Scientist: The target is N-(5'-phosphoribosyl)anthranilate isomerase from Chloroflexota, and the starting design is a minibinder of 64 residues.

Target: MIIVKICGLRDTEHALIAAESGADLLGFNFVEGVRRQLTEAAAFDVISAYRDRHGVGGPGLVGLFANQPLEFVNRVVRQCGMDYAQLCGDEPLEYWGDVDATVIRQIRVRDDIERQEALAKVLTAVGEAVSGGHIVLLDKHQAGALGGTGKSFDWTIAEQVARDYDILLAGGLDPENVSDAISIARPWGVDVSSGVETDGAKDASKIRAFVEAAKTADLG

Starting design: MTYTEQLEAIIEANEEGGMSDDLDALFRALNEAIDGLKLSDEFFKRYDAAEDIVLEYRIAKARQ

The predicted pose of the binder on its target:
């Protein structure tokens, strides 16, 4: 069964919608200076209300971080009850092992170098993360004016990595393209943030459509 | 300068000569200005592109 992660959640209502739609992972962003950033206090309030209404046995909770102090990460993990910490920065290897949650290592696939070189760099980074017992998320490298435009990267690179490793595939996914991405790359799971938003806010119908499209594509 | 023009300035500057602390500061000010505003899907596509540029700059700068 393919894993579905809904990322960038900022309120209890959309967390509940994602969970009830069948998402497996719910992402909450603590990276400084991004529009989806939650403060520790806001995230605690959102997640407490979510747990009060959803109950136990739901999706895993993921906190997103980039180059933040380990003490901060572990405090958020403890206080919010995060099951995972997604590391989006340049955190050193020894840092990964000291996180008090299962680590998801974000690895960016470069699109500004030769394809075989990009693949070799990705396989090296993925191998390092997996050898440490960590989960891998592949994302598109944003290399200029076309970044964030919704263009998907070459999913055949993801397919080659997925032959050997379980990966979460991210980067420009939405309800309309996720079935194709799954068919090509055959990933362990998929991740979406902006692809389930309208006018910068999470959209309940798009969240439901994304989860349905991803789970249906896994059956075909 | 409109919010969209500010985003395009960041994207264009990155293509021409790379990011800077001044452009990072411009982006931070933009972030505060748009907080709570209802803006279009088109705006957020450009915003996300600029945000990715700024984040890559911040990560690279931290390595120094």
């Amino acid at each position: 069964m393919i894993i579905v992660k809904i990322c960038g959640l900022r309120d209890t209502e959309h967390a509940l919608i994602a969970a009830e739609s069948g998402a497996d992972l719910l992402g909450f962003n603590f990276v400084e200076g991004v529009r989806r950033q939650l403060t520790e206090a806001a995230a605690f309030d959102v997640i407490s209300a979510y747990r009060d209404r959803h109950g136990v046995g739901g999706p895993g909770l993921v906190g997103l971080f980039a180059n933040q102090p380990l003490e901060f990460v572990n405090r958020v993990v403890r206080q919010c009850g995060m099951d995972y910490a997604q590391l989006c920065g340049d955190e050193p290897l020894e840092y990964w092992g000291d996180v008090d949650a299962t680590v998801i290592r974000q690895i960016r696939v470069r699109d500004d170098i030769e394809r075989q070189e990009a693949l070799a760099k990705v396989l090296t980074a993925v191998g390092e993360a997996v050898s440490g017992g960590h989960i891998v998320l592949l994302d598109k490298h944003q290399a200029g004016a076309l970044g964030g435009t919704g263009k998907s990267f070459d999913w055949t690179i993801a397919e080659q990595v997925a032959r050997d490793y379980d990966i979460l595939l991210a980067g420009g996914l939405d309800p309309e393209n996720v079935s194709d991405a799954i068919s090509i790359a055959r990933p362990w799971g998929v991740d979406v943030s902006s692809g389930v938003e309208t006018d910068g806010a999470k959209d309940a119908s798009k969240i439901r459509a994304f989860v349905e499209a991803a789970k249906t594509a896994d059956l075909g | 300068m409109t919010y969209t023009e500010q985003l395009e300035a960041i994207i264009e500057a990155n293509e021409e000569g790379g990011m800077s602390d001044d452009l990072d500061a411009l982006f931070r000010a933009l972030n505060e200005a748009i907080d709570g505003l209802k803006l279009s899907d088109e705006f957020f596509k450009r915003y996300d592109a600029a945000e990715d540029i700024v984040l890559e700059y911040r990560i690279a700068k931290a390595r120094q």

How does the binder sit?

Colleague: All the structures and outcomes here are computed, and none is measured in a laboratory. The binder leans mainly on its third helix. There, Asp48 forms salt bridges with target Arg35 and Arg36, while Phe44 and Tyr47 lie against that same Arg35. Farther along the helix, Arg63 pairs with target Asp90. From the first helix, Glu15 hydrogen bonds to the backbone of target Ala145, in a glycine-rich loop.

Scientist: What happens when the first trial changes binder isoleucine 53 to glycine, in the third helix?

Colleague: It is a predicted loss, so the starting design remains the baseline. Ile53 has no consistent target contact here, yet the glycine variant cannot be placed reliably. Glycine removes a hydrophobic side chain and loosens the backbone, which may unsettle the main interface helix.

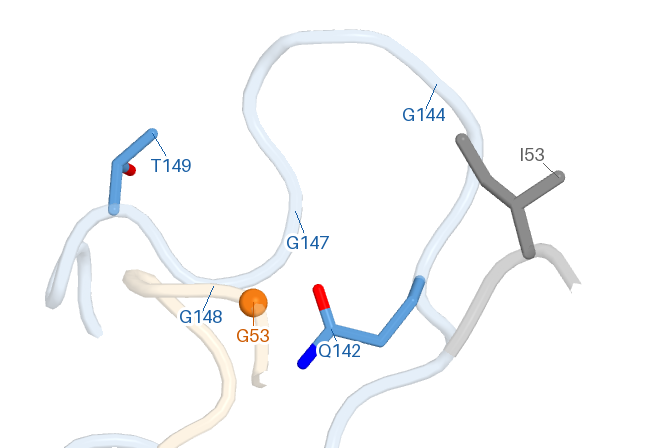
Isoleucine 53 to glycine, overlaid on the earlier pose, with the old side chain gray, the new residue orange, and target Gln142, Gly144, Gly147, Gly148 and Thr149 blue. These views use one predicted model apiece and draw its polar contacts as dashes; some don't hold up in repeat predictions, and the text doesn't count them.

Scientist: What about glutamate 56 to aspartate, on the same helix?

Colleague: Predicted binding is about the same, and the mutation is not kept. Glu56 rests against target His141, whereas the shorter aspartate forms a salt bridge with target Arg108. One interaction seems to compensate for the other.

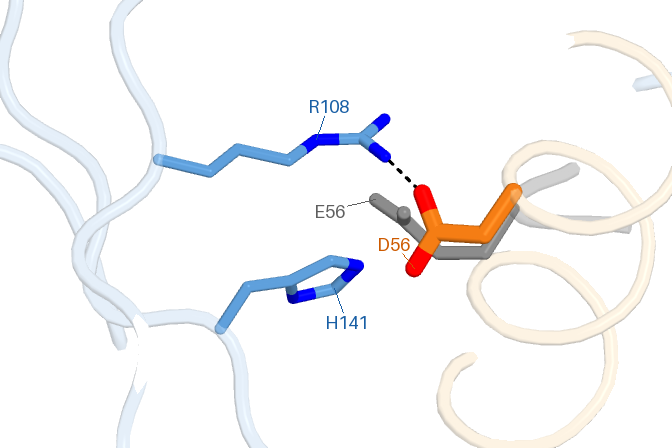
Glutamate 56 to aspartate, with target Arg108 and His141.

Scientist: And binder aspartate 48 to isoleucine?

Colleague: That is predicted to impair binding, so Asp48 stays. Its carboxylate pairs with target Arg35 and Arg36, and the isoleucine variant has no dependable position on the target. A hydrocarbon side chain is probably a poor partner for those positive charges.

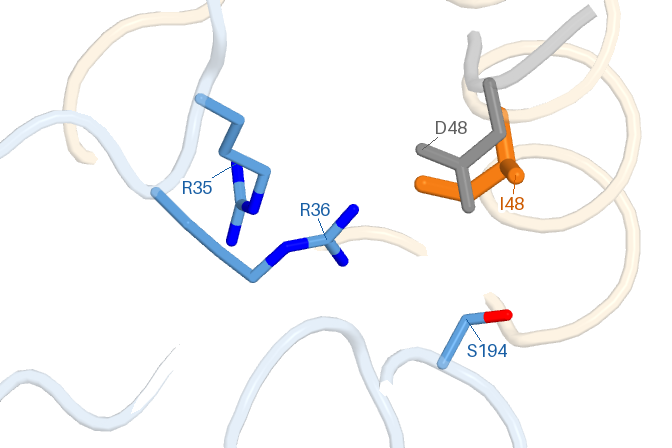
Aspartate 48 to isoleucine, with target Arg35, Arg36 and Ser194.

Scientist: In the binder's first helix, how does asparagine 14 to histidine fare?

Colleague: It is level with the baseline by the score and is set aside. Asn14 only grazes target Gly144, and histidine grazes Ala143 as well. Neither polar side chain engages that loop firmly.

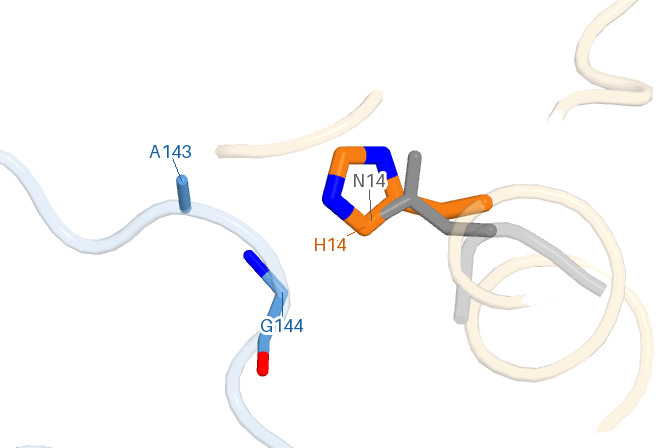
Asparagine 14 to histidine, with target Ala143 and Gly144.

Scientist: And asparagine 14 to phenylalanine?

Colleague: That brings a large predicted gain and becomes the baseline. The contacts do not readily explain it: the faint touch on target Gly144 goes, and Phe14 has no stable target partner. Elsewhere, binder Ile34 now lies against target Arg35. The hydrophobic ring might help organize the binder's helices, and phenylalanine suits a helix better than asparagine, but that explanation is an inference.

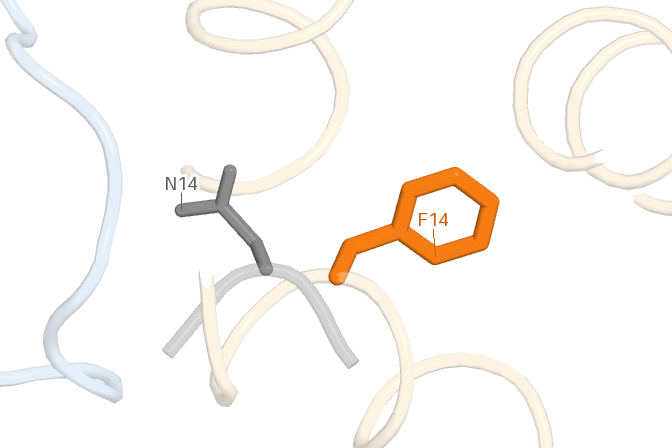
Asparagine 14 to phenylalanine, with the old binder overlaid on the new pose and no target residue near enough to draw.

Scientist: What does its neighbor, glutamate 15 to threonine, do?

Colleague: There is no clear predicted change, so Glu15 remains. In this baseline it only brushes target Ala145 and Leu146, so it may have little to lose. The shorter threonine makes no lasting contact, and binder Ile34 also comes away from target Arg35.

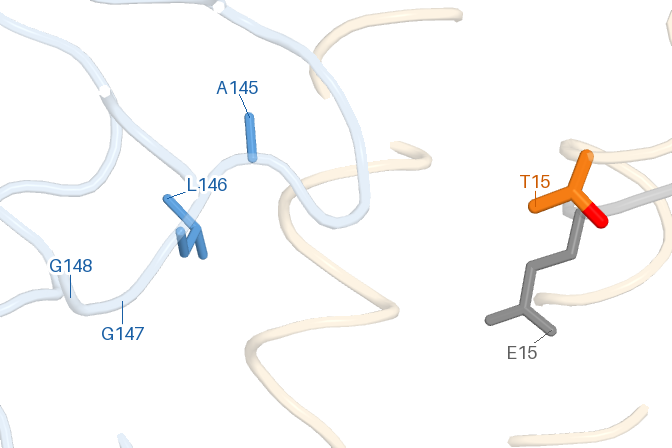
Glutamate 15 to threonine, with target Ala145, Leu146, Gly147 and Gly148.

Scientist: How about binder isoleucine 53 to threonine?

Colleague: By the score it is about equal, and the baseline keeps isoleucine. Ile53 now sits against target Gly144, while the smaller, more polar threonine just skims Gln142 and Gly144. That limited packing appears to count for little in this pose.

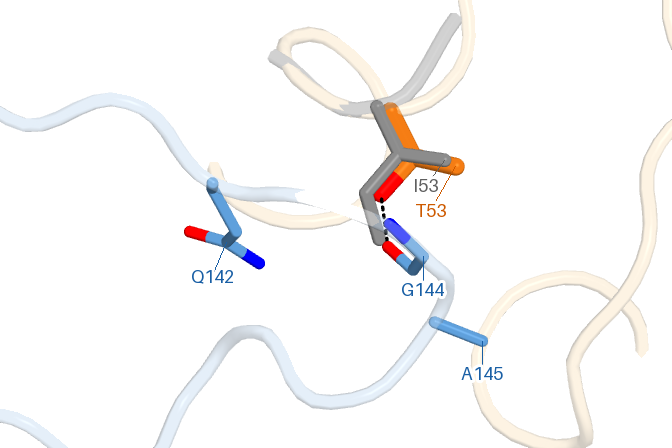
Isoleucine 53 to threonine, with target Gln142, Gly144 and Ala145.

Scientist: What comes of serine 40 to proline, in the loop before the binder's third helix?

Colleague: It is predicted to improve binding, and it joins Phe14 in the baseline. Serine and proline both touch target Asp199 only lightly, so the differences lie elsewhere. Binder Glu15 gains a hydrogen bond to the backbone of target Leu146, binder Arg58 gains one to the backbone of target Gly33, and binder Asp35 forms a salt bridge with target Arg10. Packing is lost between binder Ile34 and target Arg35, and between binder Asp41 and target Thr198. Proline restricts the backbone, so it may stiffen the turn and seat the helices differently.

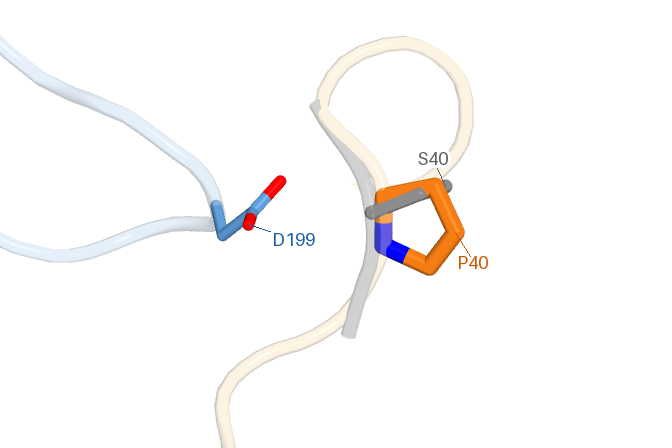
Serine 40 to proline, with target Asp199.

Scientist: Within the third helix, what about alanine 50 to leucine?

Colleague: Predicted binding hardly moves, and Ala50 stays. Alanine just reaches target Leu146, while leucine nestles against it. Binder Phe14 and Asp41 also gain packing with target Gly144 and Thr198, respectively. However, the hydrogen bonds from binder Glu15 and Arg58 to the target backbone disappear, which may cancel the benefit.

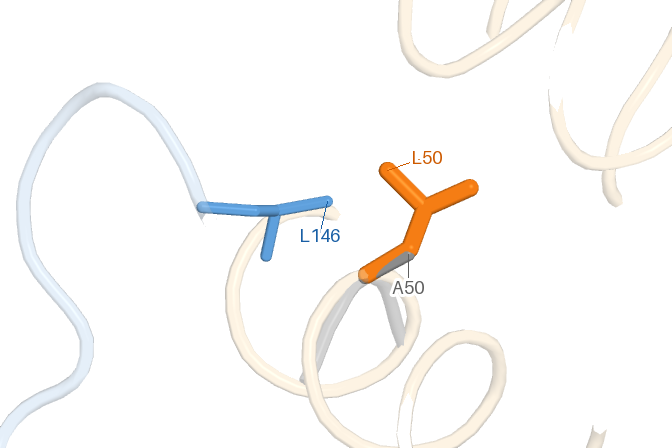
Alanine 50 to leucine, with target Leu146.

Scientist: What does isoleucine 53 to threonine do in a binder that carries Pro40?

Colleague: Here it is inferior by the score and is dropped. In this baseline, Ile53 fits against target Gln142, Gly144, Ala145 and Leu146, and threonine holds none of them. The bonds gained by binder Glu15, Asp35 and Arg58 go too, although binder Asp41 again meets target Thr198. The same mutation probably costs more now because isoleucine has more packing to lose.

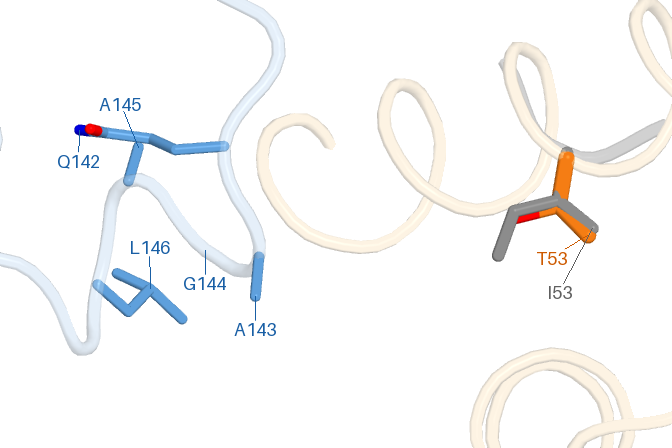
Isoleucine 53 to threonine, with target Gln142, Ala143, Gly144, Ala145 and Leu146.

Scientist: And binder alanine 50 to serine?

Colleague: The predicted loss is large, so the baseline stands. Alanine's light touch on target Leu146 seems too slight to explain it, and the serine variant has no reliable docked arrangement. Since leucine is tolerated, the position may need a nonpolar residue that favors a helix, and serine is polar and a weaker helix former.

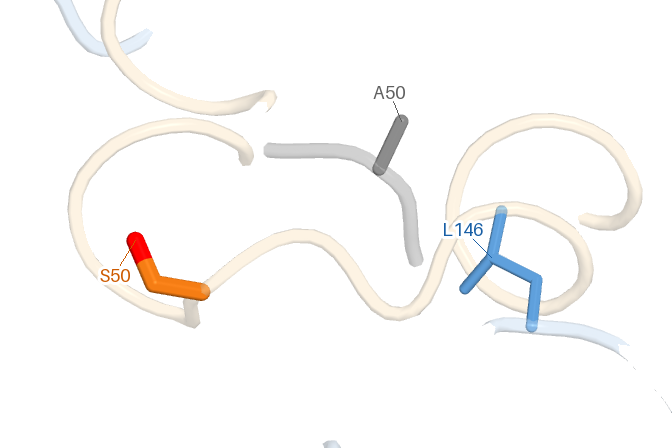
Alanine 50 to serine, overlaid on the earlier pose, with target Leu146.

Scientist: One residue back, how does alanine 49 to proline turn out?

Colleague: It is predicted to impair binding severely and is discarded. Ala49 makes only glancing contact with target Gln142 and Leu146, and with proline the binder's placement becomes uncertain. Proline lacks the amide hydrogen that helical hydrogen bonds require, so it probably distorts the helix right beside binder Asp48. Position 40, by contrast, lies just ahead of the helix, where that hydrogen matters less.

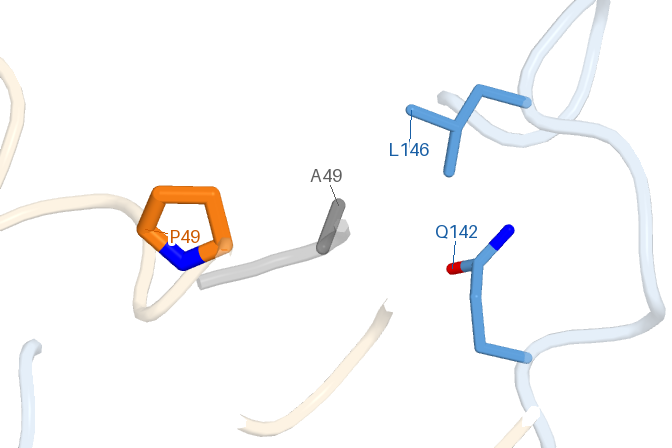
Alanine 49 to proline, overlaid on the earlier pose, with target Gln142 and Leu146.

Scientist: What about binder phenylalanine 14 to tryptophan?

Colleague: The two are comparable by the score, so Phe14 is retained. In this baseline it lies against target Leu146, as does tryptophan, although binder Glu15 loses its hydrogen bond to that residue's backbone. Either aromatic ring appears to serve, with no advantage from the extra bulk.

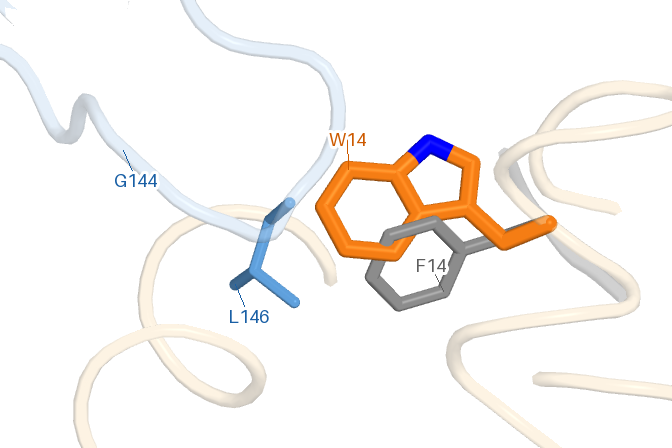
Phenylalanine 14 to tryptophan, with target Gly144 and Leu146.

Scientist: In the binder's second helix, what follows from asparagine 31 to isoleucine?

Colleague: Neither a gain nor a loss is predicted, and the mutation is left out. Asn31 skirts target Gly33, Val34 and Arg35. Isoleucine settles against Gly33 and Val34, and binder Arg58 adds packing with target Gly33. Closer nonpolar contact here seems to add little.

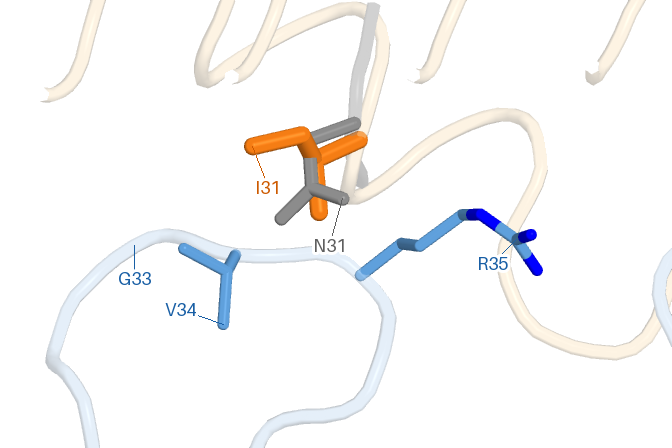
Asparagine 31 to isoleucine, with target Gly33, Val34 and Arg35.

Scientist: How does binder aspartate 48 to valine compare?

Colleague: It is far inferior by the score, and aspartate stays. Asp48 bridges target Arg35 and Arg36, despite sitting near the like charge of target Glu197. Valine merely brushes target Ser194, while binder Asp41 regains its packing with target Thr198. Losing the salt bridges apparently outweighs any relief from repulsion, which agrees with the isoleucine trial at this position.

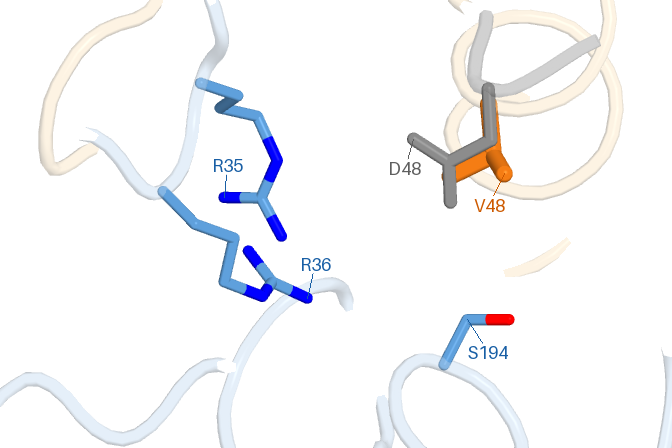
Aspartate 48 to valine, with target Arg35, Arg36 and Ser194.

Scientist: And leucine 55 to isoleucine, on the same helix?

Colleague: Predicted binding is essentially unchanged, so Leu55 is kept. Leucine sits at the fringe of target Val31 and Arg108, whereas isoleucine leans on target Val34. The position seems to accept either hydrophobic shape.

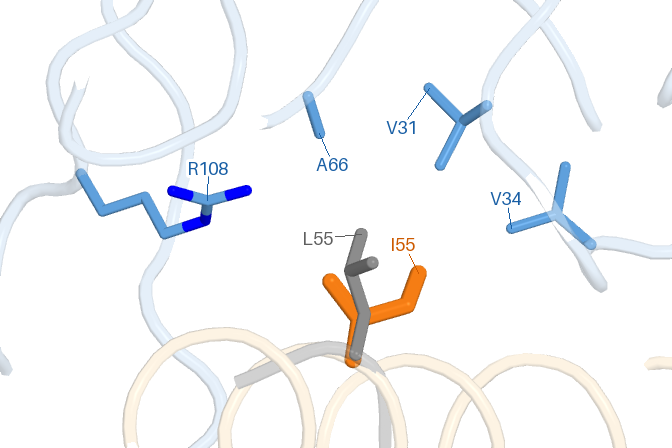
Leucine 55 to isoleucine, with target Val31, Val34, Ala66 and Arg108.

Scientist: Which design comes out best overall?

Colleague: The one carrying asparagine 14 to phenylalanine and serine 40 to proline. It is far superior to the start by the score, and its interface is predicted with confidence.

Final design: MTYTEQLEAIIEAFEEGGMSDDLDALFRALNEAIDGLKLPDEFFKRYDAAEDIVLEYRIAKARQ

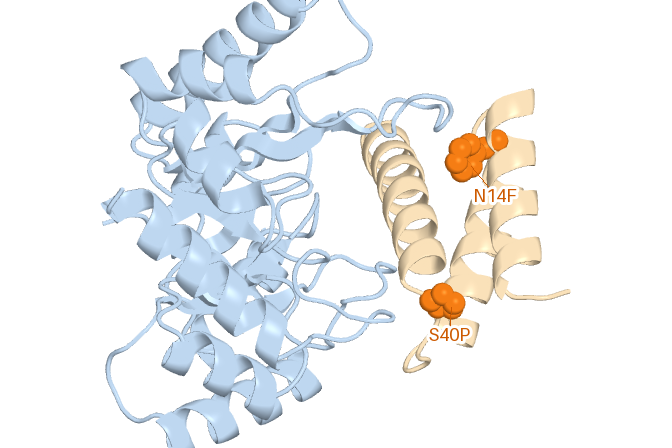
The whole final complex, with the target pale blue, the binder pale orange, and the changed side chains, Phe14 and Pro40, as orange spheres.

Scientist: So what does this target want from a binder?

Colleague: The predictions favor an intact helix that presents a carboxylate, Asp48, to target Arg35 and Arg36. Around it, the binder's aromatic Phe44 and Tyr47 rest on target Arg35, and binder Glu51 hydrogen bonds to that arginine's backbone. At the helix's far end, binder Ile59 and Arg63 meet target Asp90. These supporting contacts appear in both the starting and final models, though no trial tests them.

The predictions also favor hydrophobic side chains facing the target loop around Leu146: an aromatic ring such as phenylalanine or tryptophan at binder position 14, isoleucine at 53, and alanine or leucine at 50. Proline is favored at 40, just before the third helix. Binder positions 15, 31, 55 and 56 tolerate the mutations tried, without a predicted gain.

They argue against replacing Asp48 with a branched hydrophobic residue, putting proline inside the helix at 49, using serine at 50, or shrinking Ile53 to glycine or, once it packs along the target loop, to threonine.